# Nanobody mutations at a charged site on the cellobiose-specific PTS IIB component

A surface that mixes carboxylates, exposed backbone and hydrophobic side chains poses a problem of balance. Every polar group a binder buries gives up water and needs a new partner, while the nonpolar parts call for a close fit. Here a 125-residue nanobody faces such a site, made of helices, strands and loops, on the PTS system cellobiose-specific IIB component from Bacillota. All structures and binding effects below are computational predictions, and none was measured experimentally.

Target sequence: MKILLICNAGMSTGILQMKLEEEAQKLHLDAEVLAIPMSEIDDHIKDSDAVLLGPQIRFAYNDVRKMVSEDKPVMVIAAQDFGIMNAEKIMNDLVEELNK

Starting nanobody: EVQLLESGGGEVQPGGSLRLSCAASGFTFRIFLMSWYRQAPGKQREWVSTIGSRGSTTYAESVKGRFTISRDNAKNTLYLQMSSLRAEDTAVYYCAKQNLGSRYSPRSEESYDYWGQGTLVTVKP

Computed backbone of the complex, before any changes:
Amino acid sequence: MKILLICNAGMSTGILQMKLEEEAQKLHLDAEVLAIPMSEIDDHIKDSDAVLLGPQIRFAYNDVRKMVSEDKPVMVIAAQDFGIMNAEKIMNDLVEELNK
Amino acid sequence: EVQLLESGGGEVQPGGSLRLSCAASGFTFRIFLMSWYRQAPGKQREWVSTIGSRGSTTYAESVKGRFTISRDNAKNTLYLQMSSLRAEDTAVYYCAKQNLGSRYSPRSEESYDYWGQGTLVTVKP
């Protein structure tokens, strides 16, 4: 599956992407995590299975939700989880949504 | 509710071929890792093959080069193409759905939360 991580990037976005991919491997998910800025969303959205929004862009949730089919999760990462790069919690929350 | 329904089993001569199907419903098929297992009479159920959501495949050594796992995400269907069949391939074949969030290896039964009823494959002696 393809997971989009959308946030206003810096070096910590690349680190979170790596940590999320590592966590997906521990859970035996056949998943790729791709971190992108919001400006690139149209290039990737149709091929995605889930979207994770950084807390700094939570205001975009409604716009992104409208771009993604209802069977695909769109989630805003909690600021606490983003700040400490809690990839385990983030992936577990996503897995729970995917099981719905 | 999750349902998995195997079909395509039957009797075949040694060296013959069969194609098994597993029709899936009640979950988003395309995101789950799927497996085939088999159970011969009087034996423990054994792993046969696994296919990832992105199409990566792995096989038990005993079937490698003879069996091909595939999936059609548009039809929510898992397949097992079996060729060069041998007497030891006689078993009930089950499809199994990944339990998302499991840390068990895909080759372990604990990785799967739903199983089909099975389809019988008999390879004549």
């Amino acid at each position: 599956m393809k997971i989009l991580l959308i946030c206003n990037a810096g070096m910590s976005t690349g680190i979170l992407q790596m940590k999320l991919e590592e966590e997906a491997q521990k859970l035996h998910l056949d998943a790729e995590v791709l971190a992108i800025p919001m400006s690139e969303i149209d290039d990737h959205i149709k091929d995605s299975d889930a979207v994770l929004l950084g807390p700094q862009i939570r205001f975009a949730y409604n716009d992104v939700r409208k771009m993604v089919s209802e069977d695909k999760p769109v989630m805003v990462i909690a600021a606490q989880d983003f700040g400490i790069m809690n990839a385990e919690k983030i992936m577990n929350d996503l897995v729970e949504e995917l099981n719905k | 509710e999750v349902q998995l329904l195997e079909s395509g089993g039957g009797e075949v001569q040694p060296g013959g071929s069969l194609r098994l199907s597993c029709a899936a419903s009640g979950f988003t098929f395309r995101i789950f890792l799927m497996s085939w297992y088999r159970q011969a009479p009087g034996k423990q159920r054994e792993w046969v093959s696994t296919i990832g959501s992105r199409g990566s495949t792995t096989y038990a050594e005993s079937v490698k080069g003879r069996f091909t796992i595939s999936r059609d995400n548009a039809k929510n269907t898992l397949y097992l193409q079996m060729s060069s069949l041998r007497a030891e391939d006689t078993a009930v074949y089950y499809c199994a759905k990944q339990n998302l969030g499991s840390r068990y290896s895909p080759r372990s039964e604990e990785s799967y939360d739903y199983w089909g009823q099975g389809t019988l494959v008999t390879v004549k002696p």

Residues are numbered sequentially along each chain, without an antibody numbering scheme. Each variant adds one mutation to the best design so far and is compared with that design.

## 1. R103->P

In the binder's CDR3, R103 forms salt bridges with target E23 and E88, rests against L27, and hydrogen-bonds to H28 through its backbone. The R103->P variant shows poorer predicted binding and is dropped. Proline only grazes target K26 and H28. It has neither arginine's reach and charge nor a backbone NH, and any of these losses could contribute.

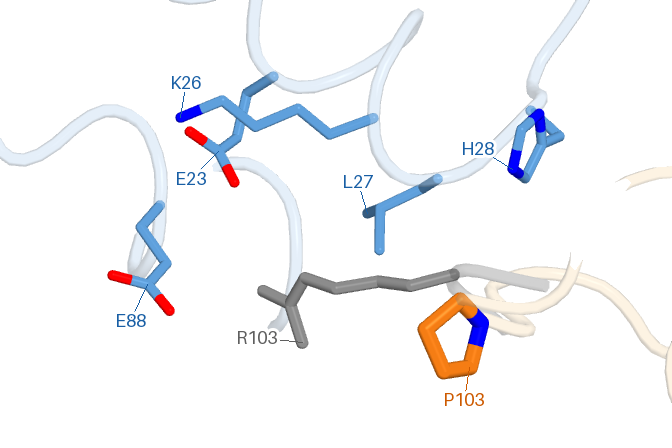
Close-up of R103->P, with the old side chain in gray, the new one in orange, and target E23, K26, L27, H28 and E88 in blue. Here and below, any dashes link polar atoms that lie close in one sampled model; the discussion ignores those that don't recur across predictions.

## 2. Y104->D

The neighboring binder residue, Y104, makes a backbone hydrogen bond to target H28. In the model, the Y104->D variant looks like a better binder than the best design so far, and it is carried forward.

Aspartate keeps that bond. Elsewhere, binder S56 gains a hydrogen bond to target D30, binder Q98 gains one to the backbone of target L27, and binder R103 settles against target K26, while binder I31 loses contact with target M1. The benefit may therefore be indirect, arising from how the loops sit.

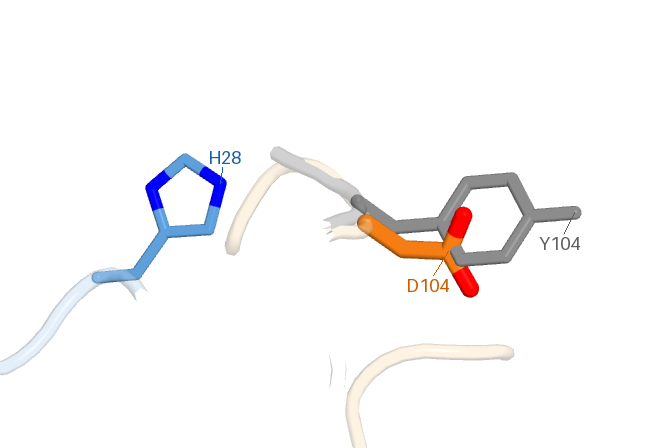
Y104->D beside target H28.

## 3. R54->D

R54 in CDR2 forms a salt bridge with target E32, lies against M1 and D30, and bonds to D30 through its backbone. With R54->D, the binder is predicted to fall far short of the best design so far, so arginine stays. No reliable bound arrangement emerges. A likely cause is the new negative charge next to acidic target D30 and E32.

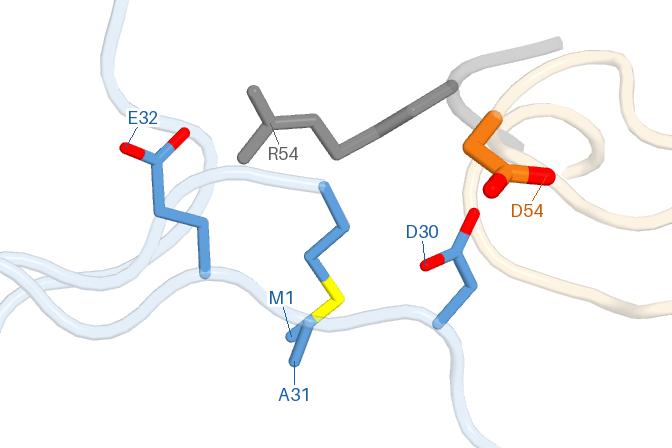
R54->D with target M1, D30, A31 and E32.

## 4. P106->Y

The ring of P106 in CDR3 rests on target H28. Introducing P106->Y sharply lowers the predicted affinity, and the mutation is discarded. The binder cannot be placed with confidence. Tyrosine may be too large here, or the loop may depend on proline's restricted backbone.

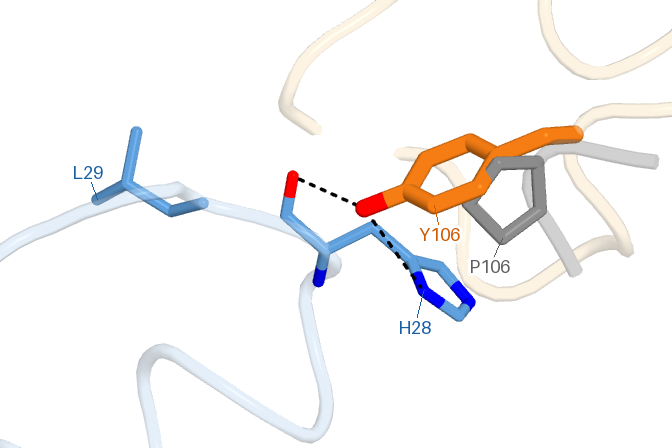
P106->Y near target H28 and L29.

## 5. G52->N

G52 in CDR2 only brushes target D30. For G52->N, predicted binding is lower, so glycine stays.

Asparagine makes equally little contact. Binder I31 regains target M1 and binder R54 adds a salt bridge to target D30, but binder S53 loses its hydrogen bonds to target M1 and D30. A side chain at position 52 seems to disturb its neighbor.

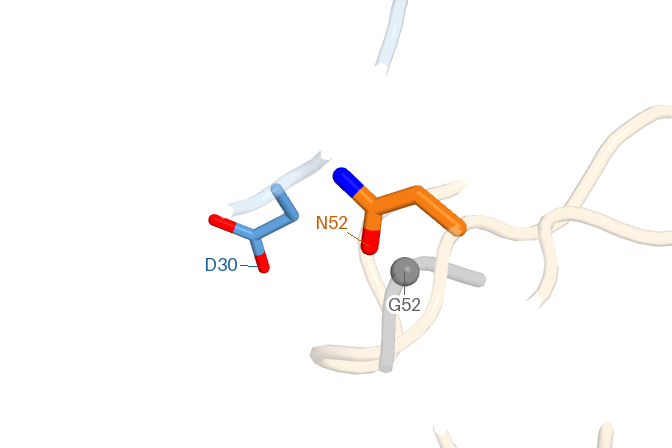
G52->N beside target D30.

## 6. S53->Y

The hydroxyl of S53 in CDR2 hydrogen-bonds to the backbone of target M1 and D30, and the serine's own backbone also bonds to D30. For binding, S53->Y is predicted to be strongly detrimental, and it is not kept. The model finds no dependable complex. Serine lies so close to the target's main chain that an aromatic ring probably has no room.

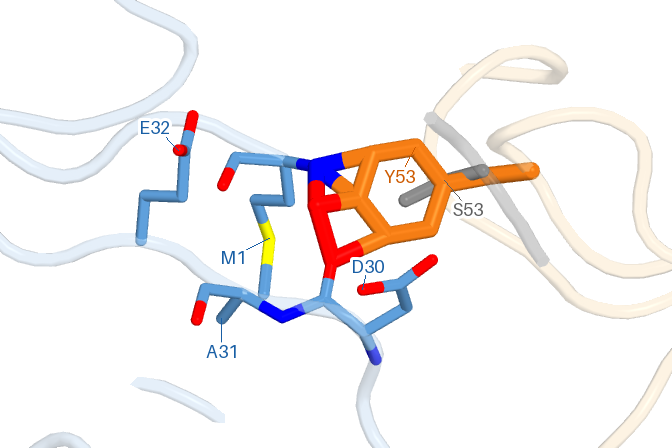
S53->Y with target M1, D30, A31 and E32.

## 7. S53->F

Phenylalanine now replaces the same serine, the partner of target M1 and D30. The S53->F variant shows much poorer computed binding and is set aside. Its position on the target is again uncertain. The ring fares badly with or without a hydroxyl, which points to its bulk or to the loss of serine's short-range bonds.

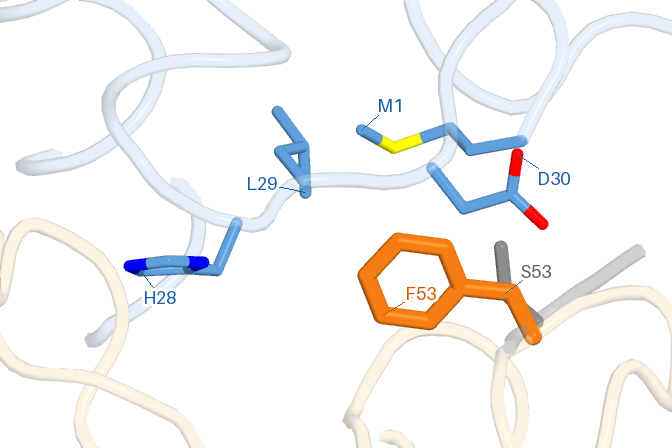
S53->F with target M1, H28, L29 and D30.

## 8. R30->S

Binder R30, in CDR1, forms salt bridges with target D49 and D71 while lying near the positively charged K72. The R30->S variant looks like a far worse binder in the prediction, so arginine remains. No trustworthy binding geometry is found. The attraction to the aspartates apparently outweighs any repulsion from the lysine.

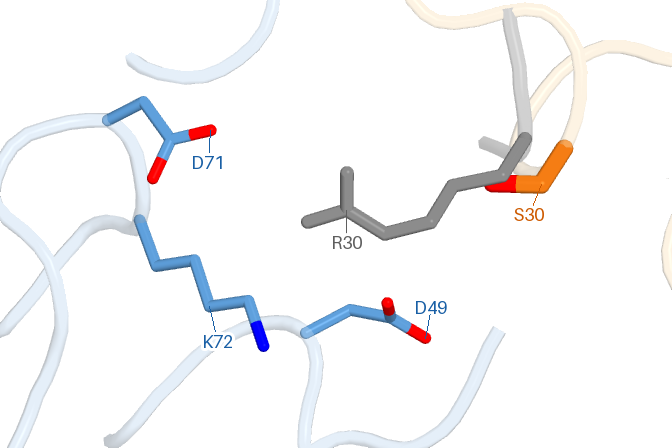
R30->S facing target D49, D71 and K72.

## 9. P106->Q

Here a flexible, polar glutamine replaces the CDR3 proline that leans on target H28. With P106->Q, the binder is computed to underperform the best design so far by a wide margin, and proline is retained.

Glutamine still lies against target H28, and binder I31 recovers target M1. However, binder S56, Q98 and R103 lose their respective contacts with target D30, L27 and K26. Together with the tyrosine result, this suggests that proline matters for the loop shape it enforces.

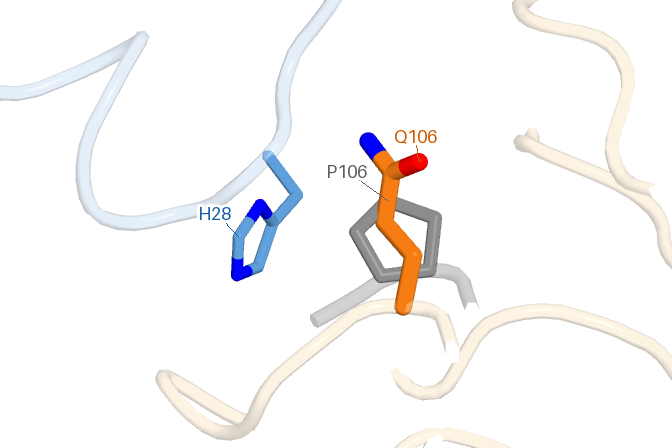
P106->Q beside target H28.

## 10. G52->R

This mutation puts a long cationic side chain in place of binder G52, which scarcely meets target D30. Introducing G52->R lowers the modelled affinity, and it is not adopted.

Arginine forms a salt bridge with target D30, bonds to the H28 backbone and lies against both. Binder S53 gains a hydrogen bond to target D30 but loses those to the M1 and D30 backbone, and binder S56 loses its bond to D30. As with asparagine, new contacts seem unable to repay the disruption of S53.

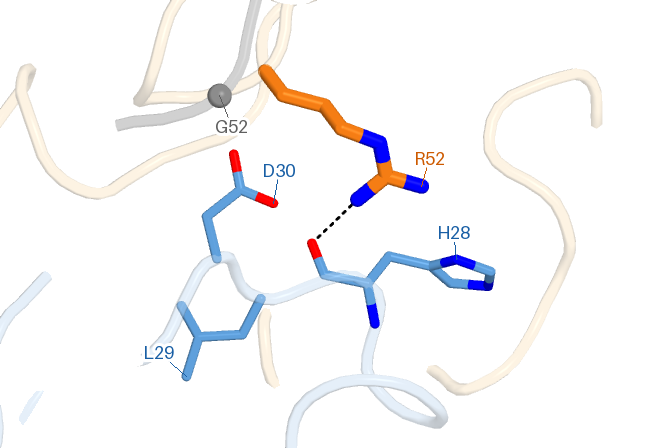
R52 of the G52->R variant with target H28, L29 and D30.

## 11. S53->H

Histidine can donate and accept hydrogen bonds, as can binder S53, which engages the backbone of target M1 and D30. For S53->H, predicted binding is much lower, and serine stays. The complex cannot be modelled reliably. Polarity is probably of little use when it comes on a ring too large for the space.

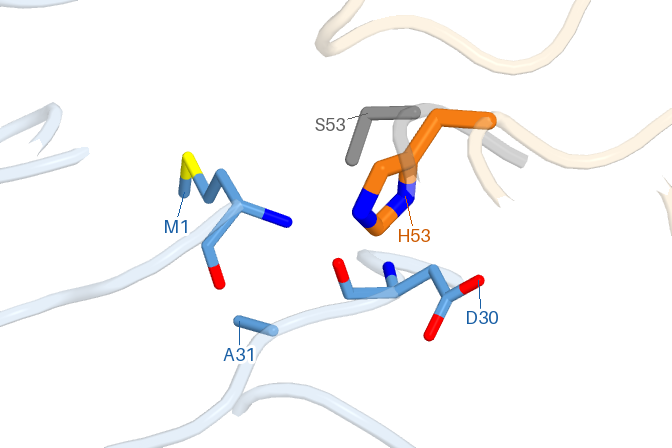
S53->H with target M1, D30 and A31.

## 12. L100->H

L100 in CDR3 nestles among target L29, V95, L98 and N99, with a backbone hydrogen bond to N99. For binding, L100->H is computed to be highly detrimental, so leucine is kept. No convincing placement results. This largely hydrophobic patch probably offers a polar imidazole little in return for the water it must shed.

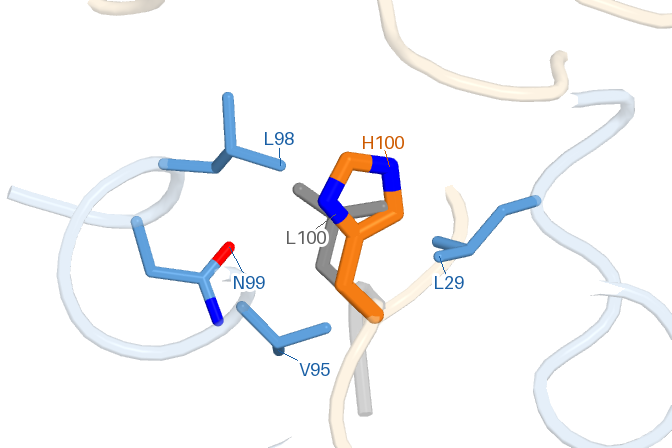
L100->H among target L29, V95, L98 and N99.

## 13. R103->Y

Binder R103 currently pairs with target E23 and E88, lies along K26 and L27, and makes its backbone bond to H28. The R103->Y variant shows better predicted binding and becomes the best design so far.

Tyrosine gives up the salt bridges but hydrogen-bonds to target E23 and N92, rests against E23, K26 and L27, and preserves the H28 bond. Unlike proline, it offers a broad face with a polar tip. That combination appears to suit these helical residues better than a flexible positive charge does.

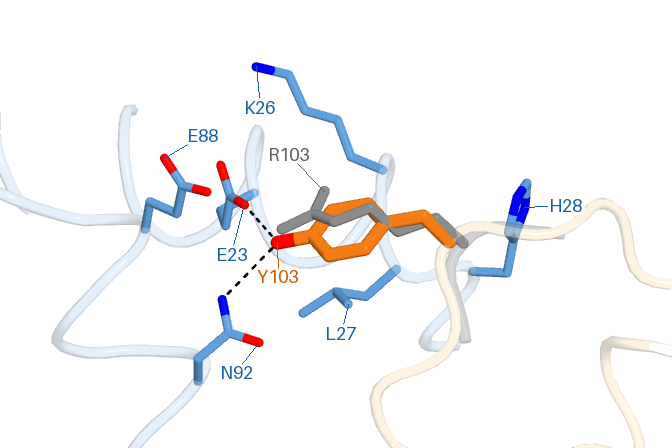
R103->Y with target E23, K26, L27, H28, E88 and N92.

## 14. R54->K

Binder R54 now contacts target D30 and E32, with a backbone bond to the first and a salt bridge to the second. The charge-conserving R54->K variant looks like a worse binder in the model and is dropped. Lysine keeps the contacts with target D30 but loses E32. Positive charge seems more tolerable than aspartate's negative one, but reaching the glutamate probably takes arginine's longer, forked side chain.

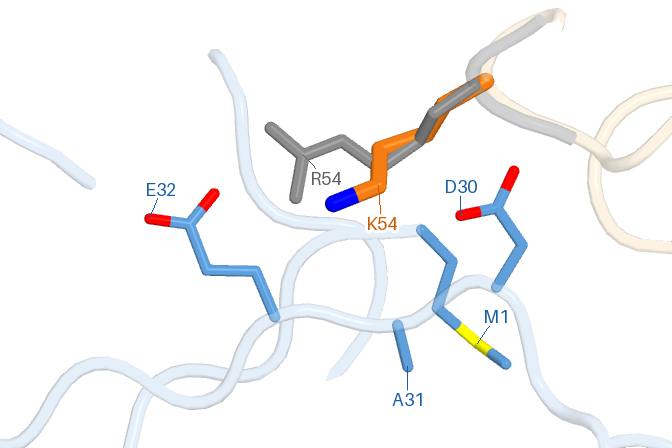
R54->K with target M1, D30, A31 and E32.

## 15. S56->T

In the current design, S56 of CDR2 has only a glancing contact with target D30. With S56->T, the binder is predicted to outperform the best design so far, and the mutation is carried forward. Threonine hydrogen-bonds to target D30, and binder R54 gains contact with target A31. The added methyl group may hold the hydroxyl in a useful orientation.

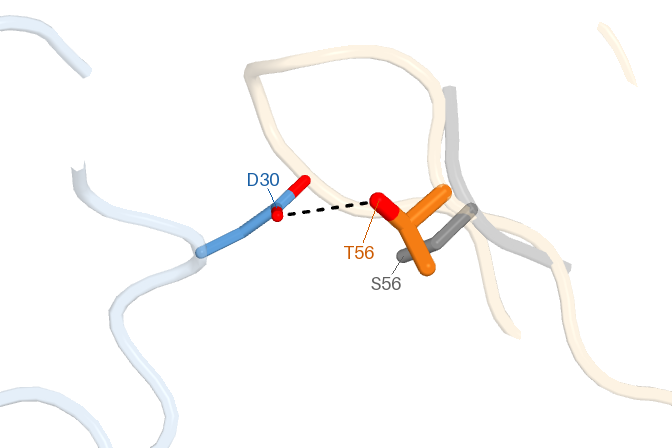
S56->T beside target D30.

## 16. G101->D

G101 in CDR3 lightly touches target L27 and V95. Introducing G101->D greatly lowers the expected affinity, so glycine remains. The model cannot settle on a bound structure. A carboxylate would be poorly accommodated beside these hydrophobic residues, and the loop may also need glycine's backbone freedom.

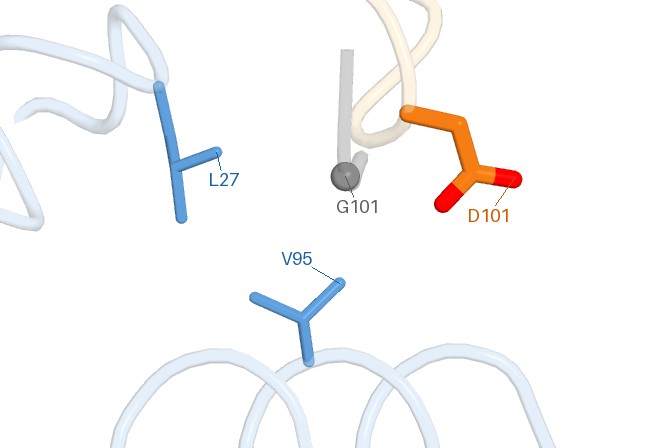
G101->D near target L27 and V95.

## 17. F32->I

Binder F32, in CDR1, makes only marginal contact with target N99. For F32->I, computed binding is higher, and the mutation is kept. Isoleucine has no consistent contact with the target, so the contacts do not explain the gain. An effect on packing within the nanobody is one possibility.

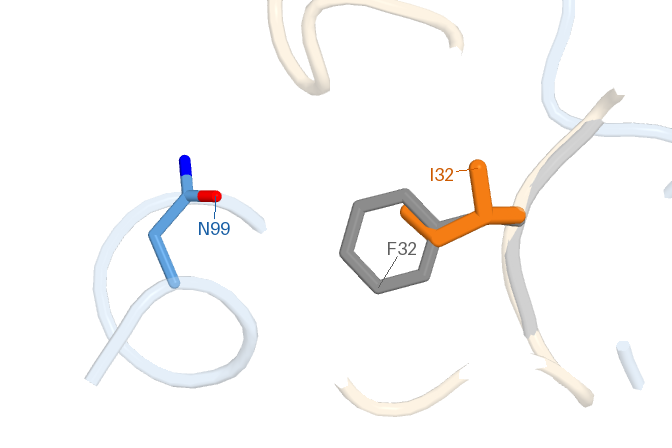
F32->I with target N99.

## 18. S53->I

Binder S53 by now bonds to the backbone of target M1, L29 and D30, and to D30 through its own backbone. For binding, S53->I is predicted to be severely detrimental, and it is rejected.

Isoleucine lies against target M1 and D30 without those hydrogen bonds. Binder I31, T56 and Q98 also lose their respective contacts with target D49, D30 and L27. Nonpolar contact seems a poor substitute for a small hydroxyl that helps seat the whole interface.

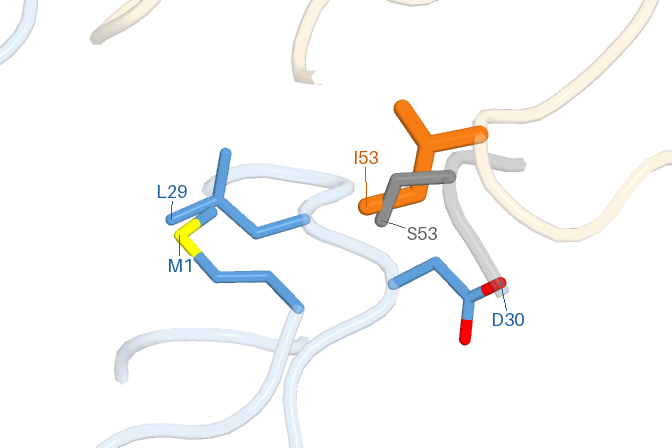
S53->I with target M1, L29 and D30.

## 19. Q98->L

The amide of binder Q98, in CDR3, hydrogen-bonds to the backbone of target L27 and H28. The Q98->L variant shows far poorer predicted binding, and glutamine stays.

Leucine only skims those residues. Binder L100 gains contact with target L29 and V95, but binder I31 loses target D49, and binder S53 and T56 lose hydrogen bonding to target D30. The extra hydrophobic contact probably cannot compensate for leaving polar groups unpaired.

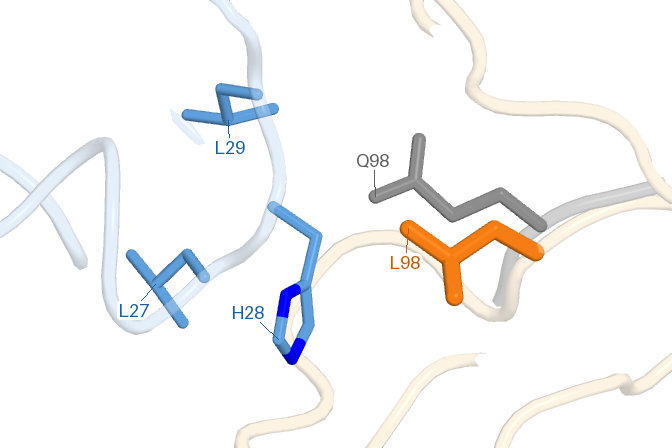
Q98->L with target L27, H28 and L29.

## The best design and what the target favors

The best design overall carries F32->I/S56->T/R103->Y/Y104->D. It is predicted to bind far better than the starting nanobody, and its interface is modelled with confidence.

Final sequence: EVQLLESGGGEVQPGGSLRLSCAASGFTFRIILMSWYRQAPGKQREWVSTIGSRGTTTYAESVKGRFTISRDNAKNTLYLQMSSLRAEDTAVYYCAKQNLGSYDSPRSEESYDYWGQGTLVTVKP

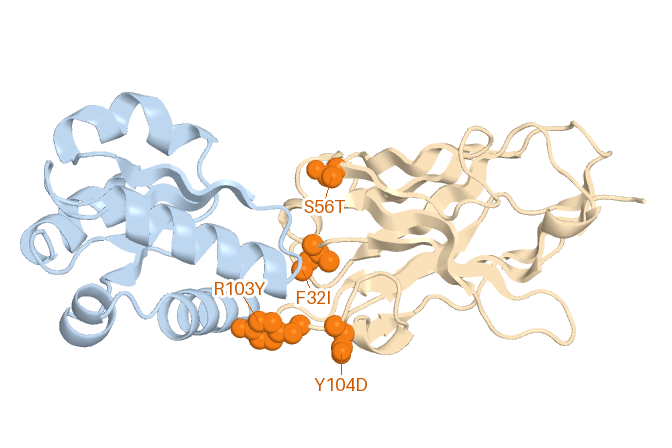
The whole final complex, with the target in pale blue, the binder in pale orange, and side chains that differ from the start as orange spheres.

The predictions favor a binder that hydrogen-bonds to the target's backbone at M1 and from L27 to D30. On the binder, this calls for a small serine at 53 and a glutamine amide at 98, supported by a threonine at 56 that bonds to target D30. Arginines are favored at binder position 30, facing target D49 and D71, and at 54, facing target E32.

Against the target's helices, the predictions favor a hydrophobic leucine at binder position 100 and a tyrosine at 103 that combines packing with hydrogen bonding. Binder I31 also contacts target D49 and L98, though no variant tests it. Binder I32 and D104 seem to help indirectly, while G52, G101 and P106 probably preserve the fit of the loops.

The changes to avoid in the binder, according to these predictions, are added bulk at 52 or 53, polar or charged groups at 100 and 101, a nonpolar residue at 98, proline at 103, and the loss of R30, R54 or P106. Extra contacts tend not to pay when they displace hydrogen bonds to the target's backbone.